The target is a carrier domain-containing protein from Actinomycetes.

Target sequence: MAQDATARTDEITEKVTSFIRERFLDGDPQGELDETTPLLEWGVLNSLNTVVLLNYVRTDLGVTVPPRKINARDLKNIRNISEMIRKIAAESAA

Starting nanobody, numbered sequentially along the chain: EVQLAESGGGLVEPGGSLRLSCAASGRIFSIFRMGWGRQAPGKQRELVATIRIDGSTKYVDSVKGRFTISRDNAKNTVYLQMNSLKPEDTAVYYCNALANDLSGRAIYSWGQGTQVTVSS

Predicted complex (target, then binder):
Amino acid sequence: MAQDATARTDEITEKVTSFIRERFLDGDPQGELDETTPLLEWGVLNSLNTVVLLNYVRTDLGVTVPPRKINARDLKNIRNISEMIRKIAAESAA
Amino acid sequence: EVQLAESGGGLVEPGGSLRLSCAASGRIFSIFRMGWGRQAPGKQRELVATIRIDGSTKYVDSVKGRFTISRDNAKNTVYLQMNSLKPEDTAVYYCNALANDLSGRAIYSWGQGTQVTVSS
Repeated sequence: MAQDATARTDEITEKVTSFIRERFLDGDPQGELDETTPLLEWGVLNSLNTVVLLNYVRTDLGVTVPPRKINARDLKNIRNISEMIRKIAAESAA
Repeated sequence: EVQLAESGGGLVEPGGSLRLSCAASGRIFSIFRMGWGRQAPGKQRELVATIRIDGSTKYVDSVKGRFTISRDNAKNTVYLQMNSLKPEDTAVYYCNALANDLSGRAIYSWGQGTQVTVSS
């Protein structure tokens, strides 16, 4: 039970990281992506890519992020994005 | 796809200056990062200066204080001002971009290159 919850948490971060690396950074050839990389400041997340990311989260992770819950703080980096997804997933499980 | 067109290379004496330009075109939504790499004879290409959409820059140590990268986001153009040039700066200089297309997919691209020769 605890192992499964931990594995799901790690899996969300891994899948989001891999998606951003592959889709938005063409494999991150300079190795600059980590959990704290400032995605909004760097322009990696923009009006187009945010929609693309959230659709991926819905279709592949099963988590629908309502537009009213989207803000710059939650989209700042992978750590914050993962936390947002985990929060919404926990609300849906209740 | 992204097309990168470099210009501004040439022959210059040690201590001289050159300014490189590179314009990006094609079906581009946004260019996250632009930069310059160089490949000296017998060496591998190295990325020497980058600039992000927010204006932040990064340089390798061998060019710090001598090279200045800048960009004009409205024109999708990057510049490299090269001052105090040394024979060791002799290389083909390549424009570089990390950009997303209209579908949101990113492509990491290099231009065709422009020769810079520093010789007395």

All structures and binding outcomes here are computer predictions rather than measurements.

## Trial 1: F32Y+R52H+S103G+R105Y

The binder's F32, in CDR1, rests against target G43 and V44, while R52, in CDR2, forms a salt bridge with target E32 and leans on W42. In CDR3, S103 and R105 both meet target R23.

The modelled interaction gets stronger, and this variant becomes the current lead. Y32 adds contact with target L25 and a hydrogen bond to N49, while H52 hydrogen-bonds to E32 and stays against W42. G103 and Y105 still meet R23. Nearby, binder D54 and S56 gain hydrogen bonds to target E41 and W42, respectively. Tyrosine's hydroxyl and the compact histidine may seat the loops better, but no swap is tested alone.

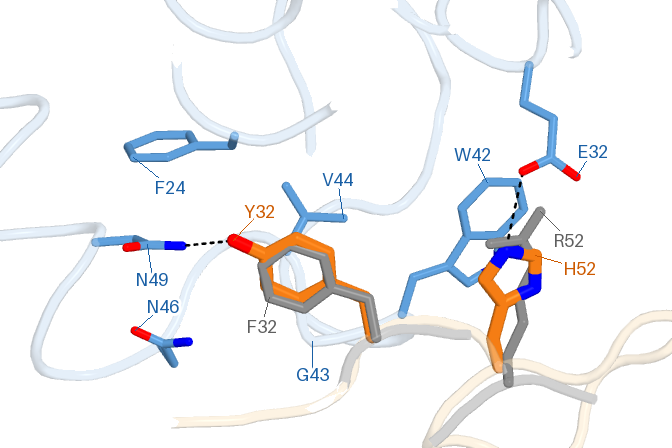
F32Y and R52H near target E32, W42 and N49, with old side chains gray, new ones orange and target residues blue. Only one of the repeated predictions is pictured each time, with dashes for its possible hydrogen bonds; some don't hold up in repeat predictions, and the text doesn't count them.

## Trial 2: Y32F+H52R

These swaps restore the starting residues where Y32 bonds to target N49 and H52 to target E32.

Predicted affinity is much lower. The salt bridge returns, but the N49 bond disappears, as do hydrogen bonds from binder D54, S56 and G103. Y32, H52 or both therefore seem important, and the current lead keeps them.

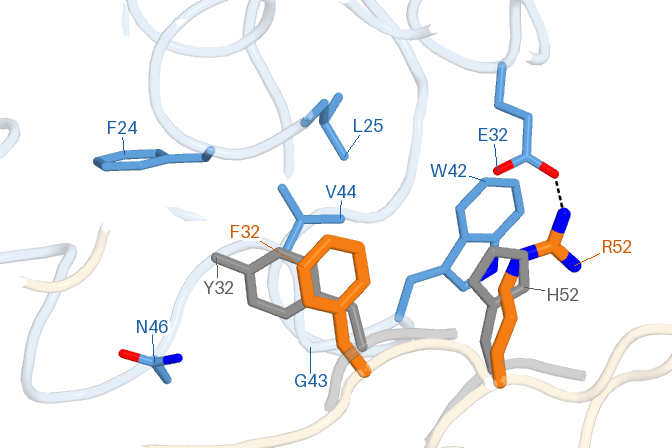
Y32F and H52R beside target L25, E32, W42 and V44.

## Trial 3: F29L+D101S

In CDR1, F29 lies against target N46 and L48; in CDR3, D101 only grazes L48.

The modelled interface deteriorates sharply, and both swaps are dropped. L29 loses N46 and hardly reaches L48, while S101 has no lasting contact. The missing aromatic surface is a likely cause, though D101S may contribute.

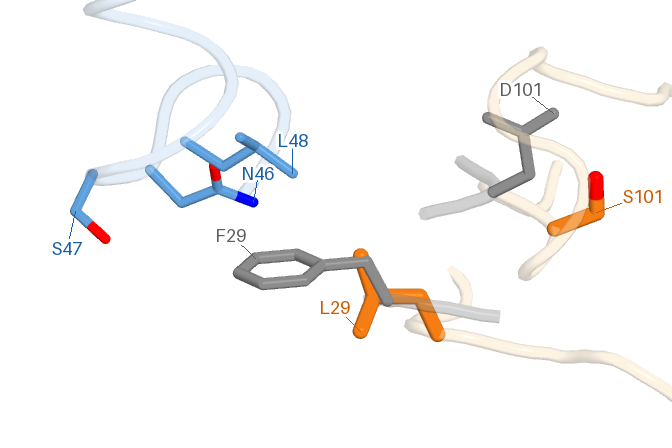
F29L and D101S with target N46, S47 and L48.

## Trial 4: I53L+D54G

In CDR2, I53 brushes target E41, W42 and G43. D54 makes a backbone hydrogen bond with E41, although their negative charges sit close together.

The pair is predicted to weaken binding greatly and is set aside. G54 keeps the backbone bond without the repulsion, and L53 gains one to target W42, but binder Y32 and S56 lose their bonds to N49 and W42. A flexible glycine or a differently branched side chain may shift the loop.

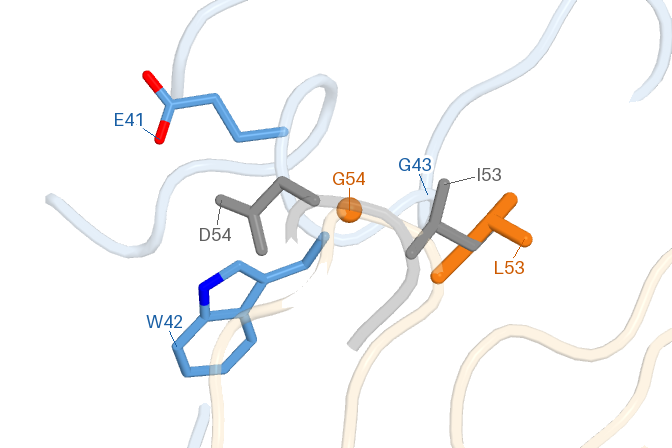
I53L and D54G next to target E41, W42 and G43.

## Trial 5: L98Y

L98, in CDR3, makes a hydrophobic contact with target L25.

The modelled interaction gets far weaker, so leucine stays. Y98 hydrogen-bonds to the L25 backbone and reaches target D26, but binder Y32, D54 and G103 all lose hydrogen bonds. The larger ring probably nudges the binder out of position, costing more than it adds.

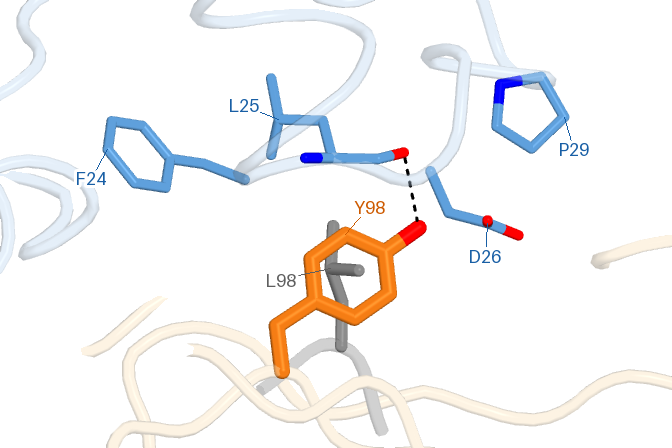
L98Y beside target F24, L25, D26 and P29.

## Trial 6: T50S+I53D+L102N+Y108I

T50, I53 and L102 lightly touch the target at E32, E41–G43 and L48, respectively. Y108, in CDR3, covers target D26 and P29.

Predicted affinity falls steeply, and the current lead stands. The variant has no reliable placement on the target, so causes are speculative: I108 removes a broad ring, and D53 could bring more negative charge toward target E41.

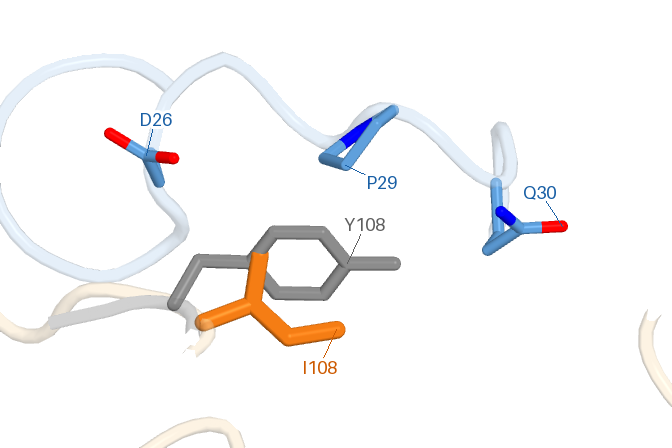
Y108I near target D26, P29 and Q30, with the variant overlaid on the earlier design's pose.

## Trial 7: F29R+S30D+N100D+L102I

F29 contacts target N46 and L48, and N100, in CDR3, hydrogen-bonds to N46. S30 skims target G43 and N46, and L102 skims L48.

This combination is predicted to weaken binding severely and is discarded. Its docking is too uncertain to read contacts from. Charged side chains may be poorly suited to this uncharged patch.

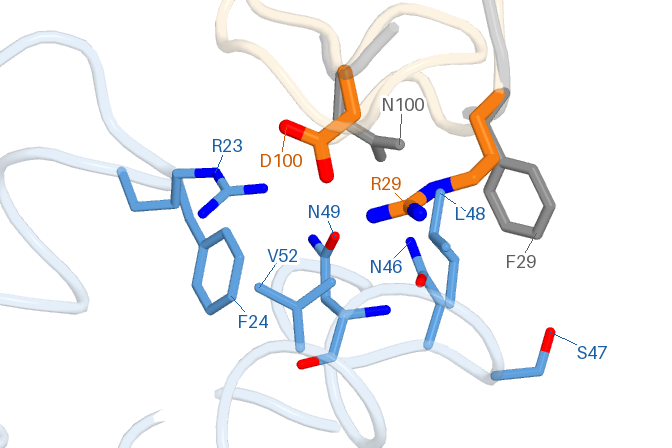
F29R and N100D around target N46, L48 and N49, superimposed on the earlier design's pose.

## Trial 8: H52I+D101Y

H52 bonds to target E32 and sits against W42, while D101 is at the fringe of target L48.

The modelled interaction becomes much weaker, with no dependable binding position, and neither swap is kept. Isoleucine's side chain cannot hydrogen-bond to E32, a plausible cost, though the bulky Y101 could also interfere.

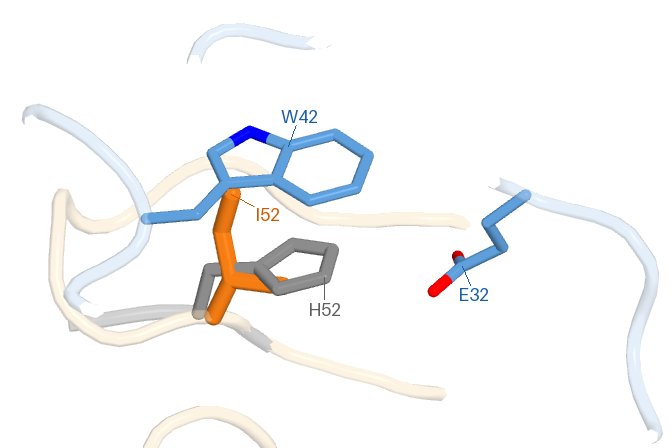
H52I with target E32 and W42, shown on the earlier design's pose.

## Trial 9: F29Y

This swap adds a hydroxyl to the ring facing target N46 and L48.

Predicted affinity is higher, and Y29 joins the current lead. It touches the same residues, and binder D54 even loses its backbone bond to target E41, so the contacts do not explain the gain.

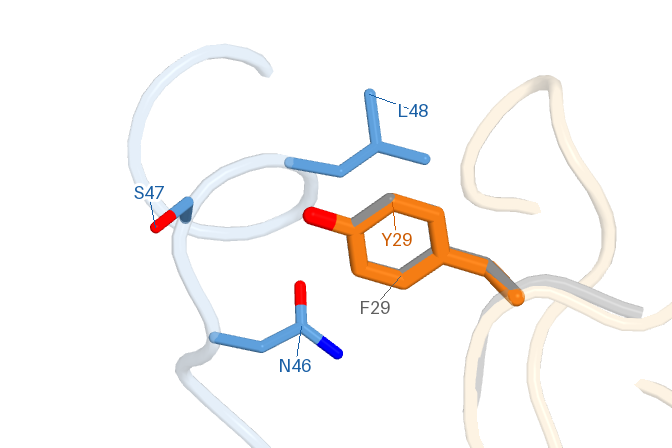
F29Y against target N46, S47 and L48.

## Trial 10: R33L+A106W

R33, in CDR1, forms a salt bridge with target E32 and hydrogen-bonds to Q30. A106, in CDR3, nestles against target F24, L25 and D26, its backbone bonded to that of R23.

The modelled interface deteriorates badly, leaving the current lead unchanged. No convincing complex emerges. Leucine cannot form the salt bridge, and tryptophan probably overfills the space alanine occupies; either might be enough.

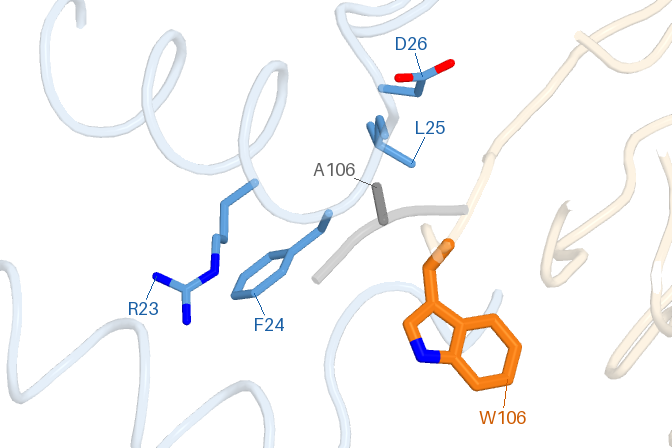
A106W beside target R23, F24, L25 and D26.

## Trial 11: G104D+Y108T

In CDR3, G104 makes a backbone hydrogen bond to target R23, and Y108 lies over target D26 and P29.

Predicted affinity is far lower, and the swaps are dropped. D104 forms a salt bridge with R23 and T108 hydrogen-bonds to D26, but P29 is uncovered and binder Y32 loses its hold on target F24 and L25. The new polar contacts apparently cannot repay the loss of the ring or of glycine's flexibility.

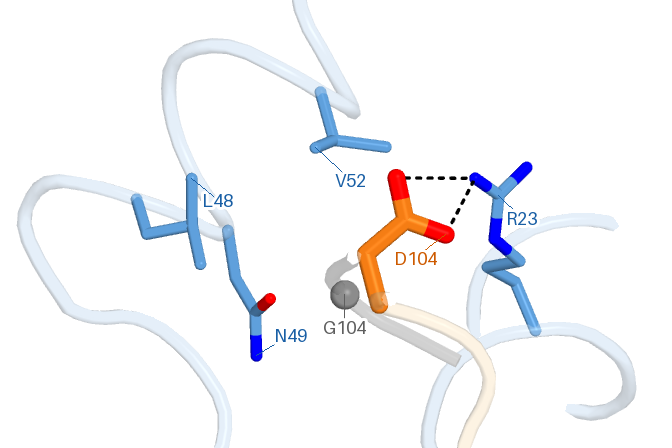
G104D among target R23, L48, N49 and V52.

## Trial 12: T50L+Y105K

T50, in CDR2, only just reaches target Q30 and E32, while Y105 rests on target R23.

The modelled interface improves, and both swaps enter the current lead. L50 now fits against Q30 and E32, and K105 still lies along R23. Binder N100 shifts from target N46 toward N49, and R33 loses its hydrogen bond to Q30. The longer leucine plausibly fills a gap, though its effect cannot be separated from the lysine's.

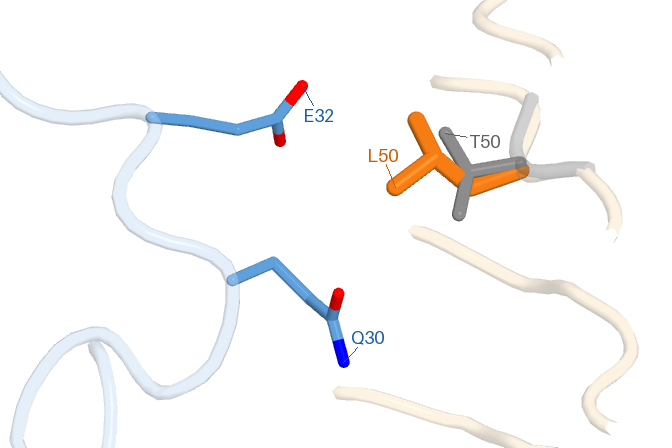
T50L next to target Q30 and E32.

## Trial 13: H52R+D54G

H52 engages target E32 and W42, and D54 sits against the similarly charged target E41.

The modelled interaction gets weaker, so the current lead holds. R52 makes a salt bridge and G54 removes the repulsion, yet contact with E41 fades and binder I53 and S56 lose target W42. Fit around this tryptophan may matter more than charge pairing.

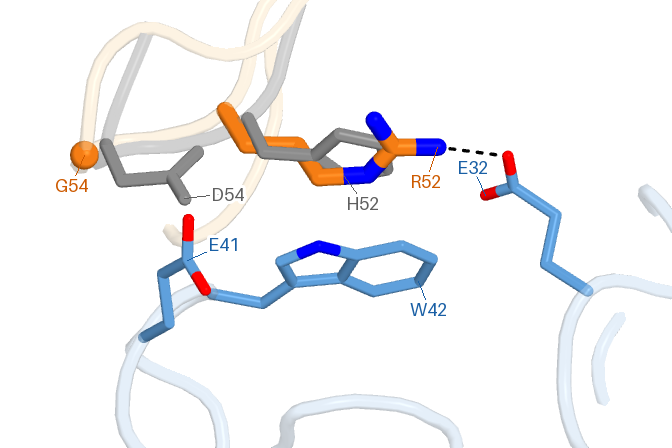
H52R and D54G with target E32, E41 and W42.

## Trial 14: Y29I

Y29 spans target N46 and L48.

Isoleucine here is predicted to weaken binding substantially, so tyrosine remains. I29 scarcely meets L48, and binder Y32 loses target F24 and L25. Like the leucine in trial 3, it suggests that hydrophobicity is not enough: an aromatic ring seems needed to cover this patch.

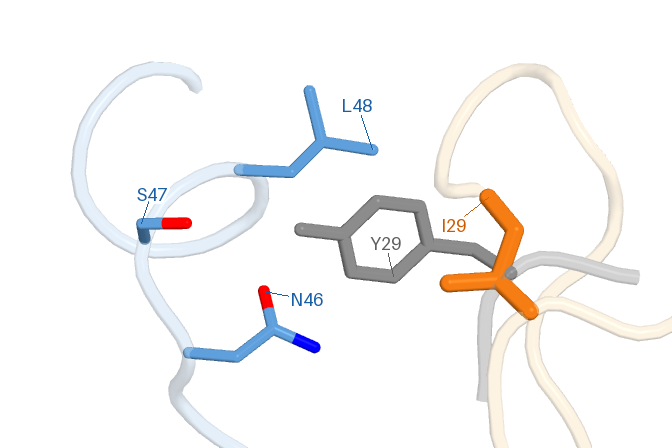
Y29I facing target N46, S47 and L48.

## Trial 15: Y32D+L98M

Y32 contacts target L25, G43 and V44 and hydrogen-bonds to N49 and the F24 backbone. L98 also touches L25.

Predicted affinity drops heavily, and the variant, which finds no trustworthy pose, is set aside. A short, charged aspartate probably suits this largely nonpolar site poorly, although methionine may share responsibility.

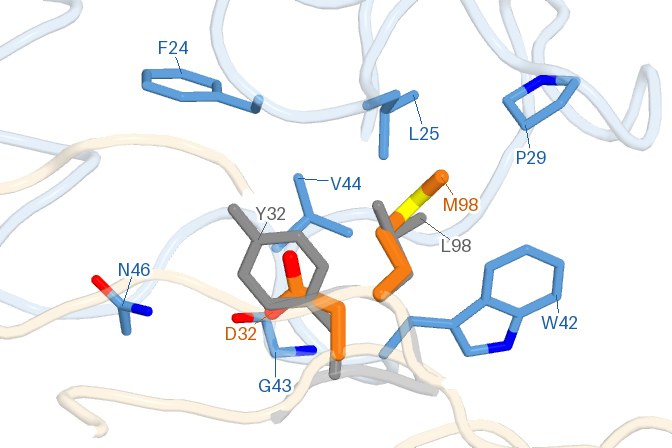
Y32D and L98M near target F24, L25 and V44, laid over the earlier design's pose.

## Trial 16: Y32N+L102R+G104H+K105D

Y32 bridges target F24, L25, G43, V44 and N49. L102 grazes target L48, while G104 and K105 meet target R23.

The modelled interaction gets much weaker, and the current lead is retained. D105 gains a salt bridge to R23, H104 reaches target V52, and R102 remains peripheral. However, N32 makes only faint contacts and binder N100 loses target N49. Losing the tyrosine is a likely cause, though it is not isolated.

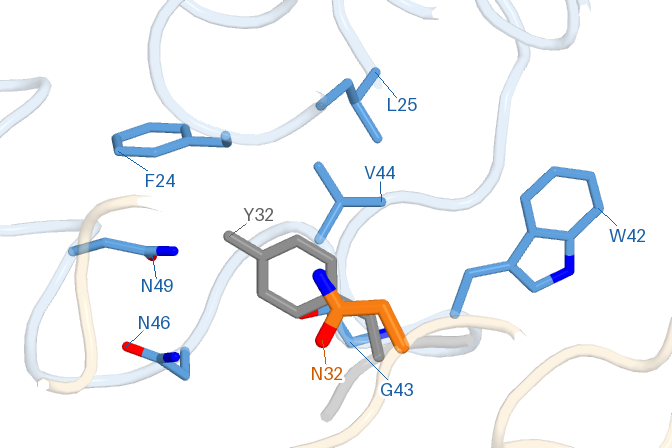
Y32N surrounded by target F24, L25, G43, V44 and N49.

## What the predictions favor

The best design comes from trial 12 and carries F29Y+F32Y+T50L+R52H+S103G+R105K. Its predicted affinity is far higher than the starting nanobody's, and its interface is modelled with confidence.

Final sequence: EVQLAESGGGLVEPGGSLRLSCAASGRIYSIYRMGWGRQAPGKQRELVALIHIDGSTKYVDSVKGRFTISRDNAKNTVYLQMNSLKPEDTAVYYCNALANDLGGKAIYSWGQGTQVTVSS

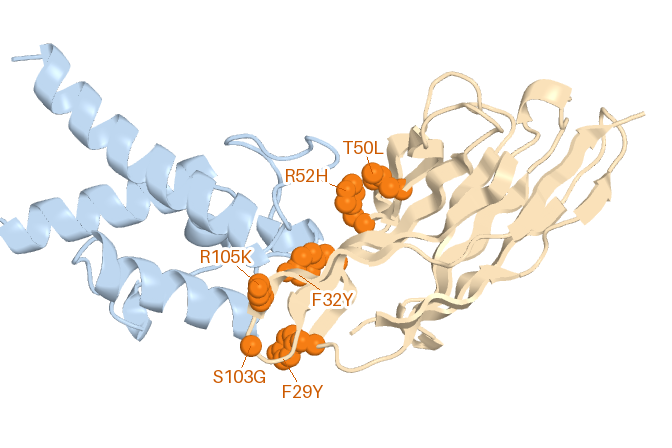
The final complex, with the target pale blue, the binder pale orange and side chains that differ from the start as orange spheres.

In CDR1, the predictions favor tyrosine at 29, over target N46 and L48, and at 32, where the ring meets L25, G43 and V44 and the side chain can also hydrogen-bond. Binder R33 supplies a positive charge for target E32. In CDR2, the favored arrangement places L50 against target Q30 and E32, with H52, I53 and S56 around W42.

In CDR3, the favored design keeps G103, G104 and A106 small, so their backbones can bond to target R23. It also has leucine at 98 against target L25, N100 bonded to N49, and Y108 over D26 and P29.

The predictions argue against removing the rings at 29 and 32 or putting one at 98. More tentatively, since the swaps come in groups, they disfavor bulk at 106, small residues at 108 and glycine at 54. Above all, they disfavor gaining a salt bridge or hydrogen bond at the expense of the surrounding fit.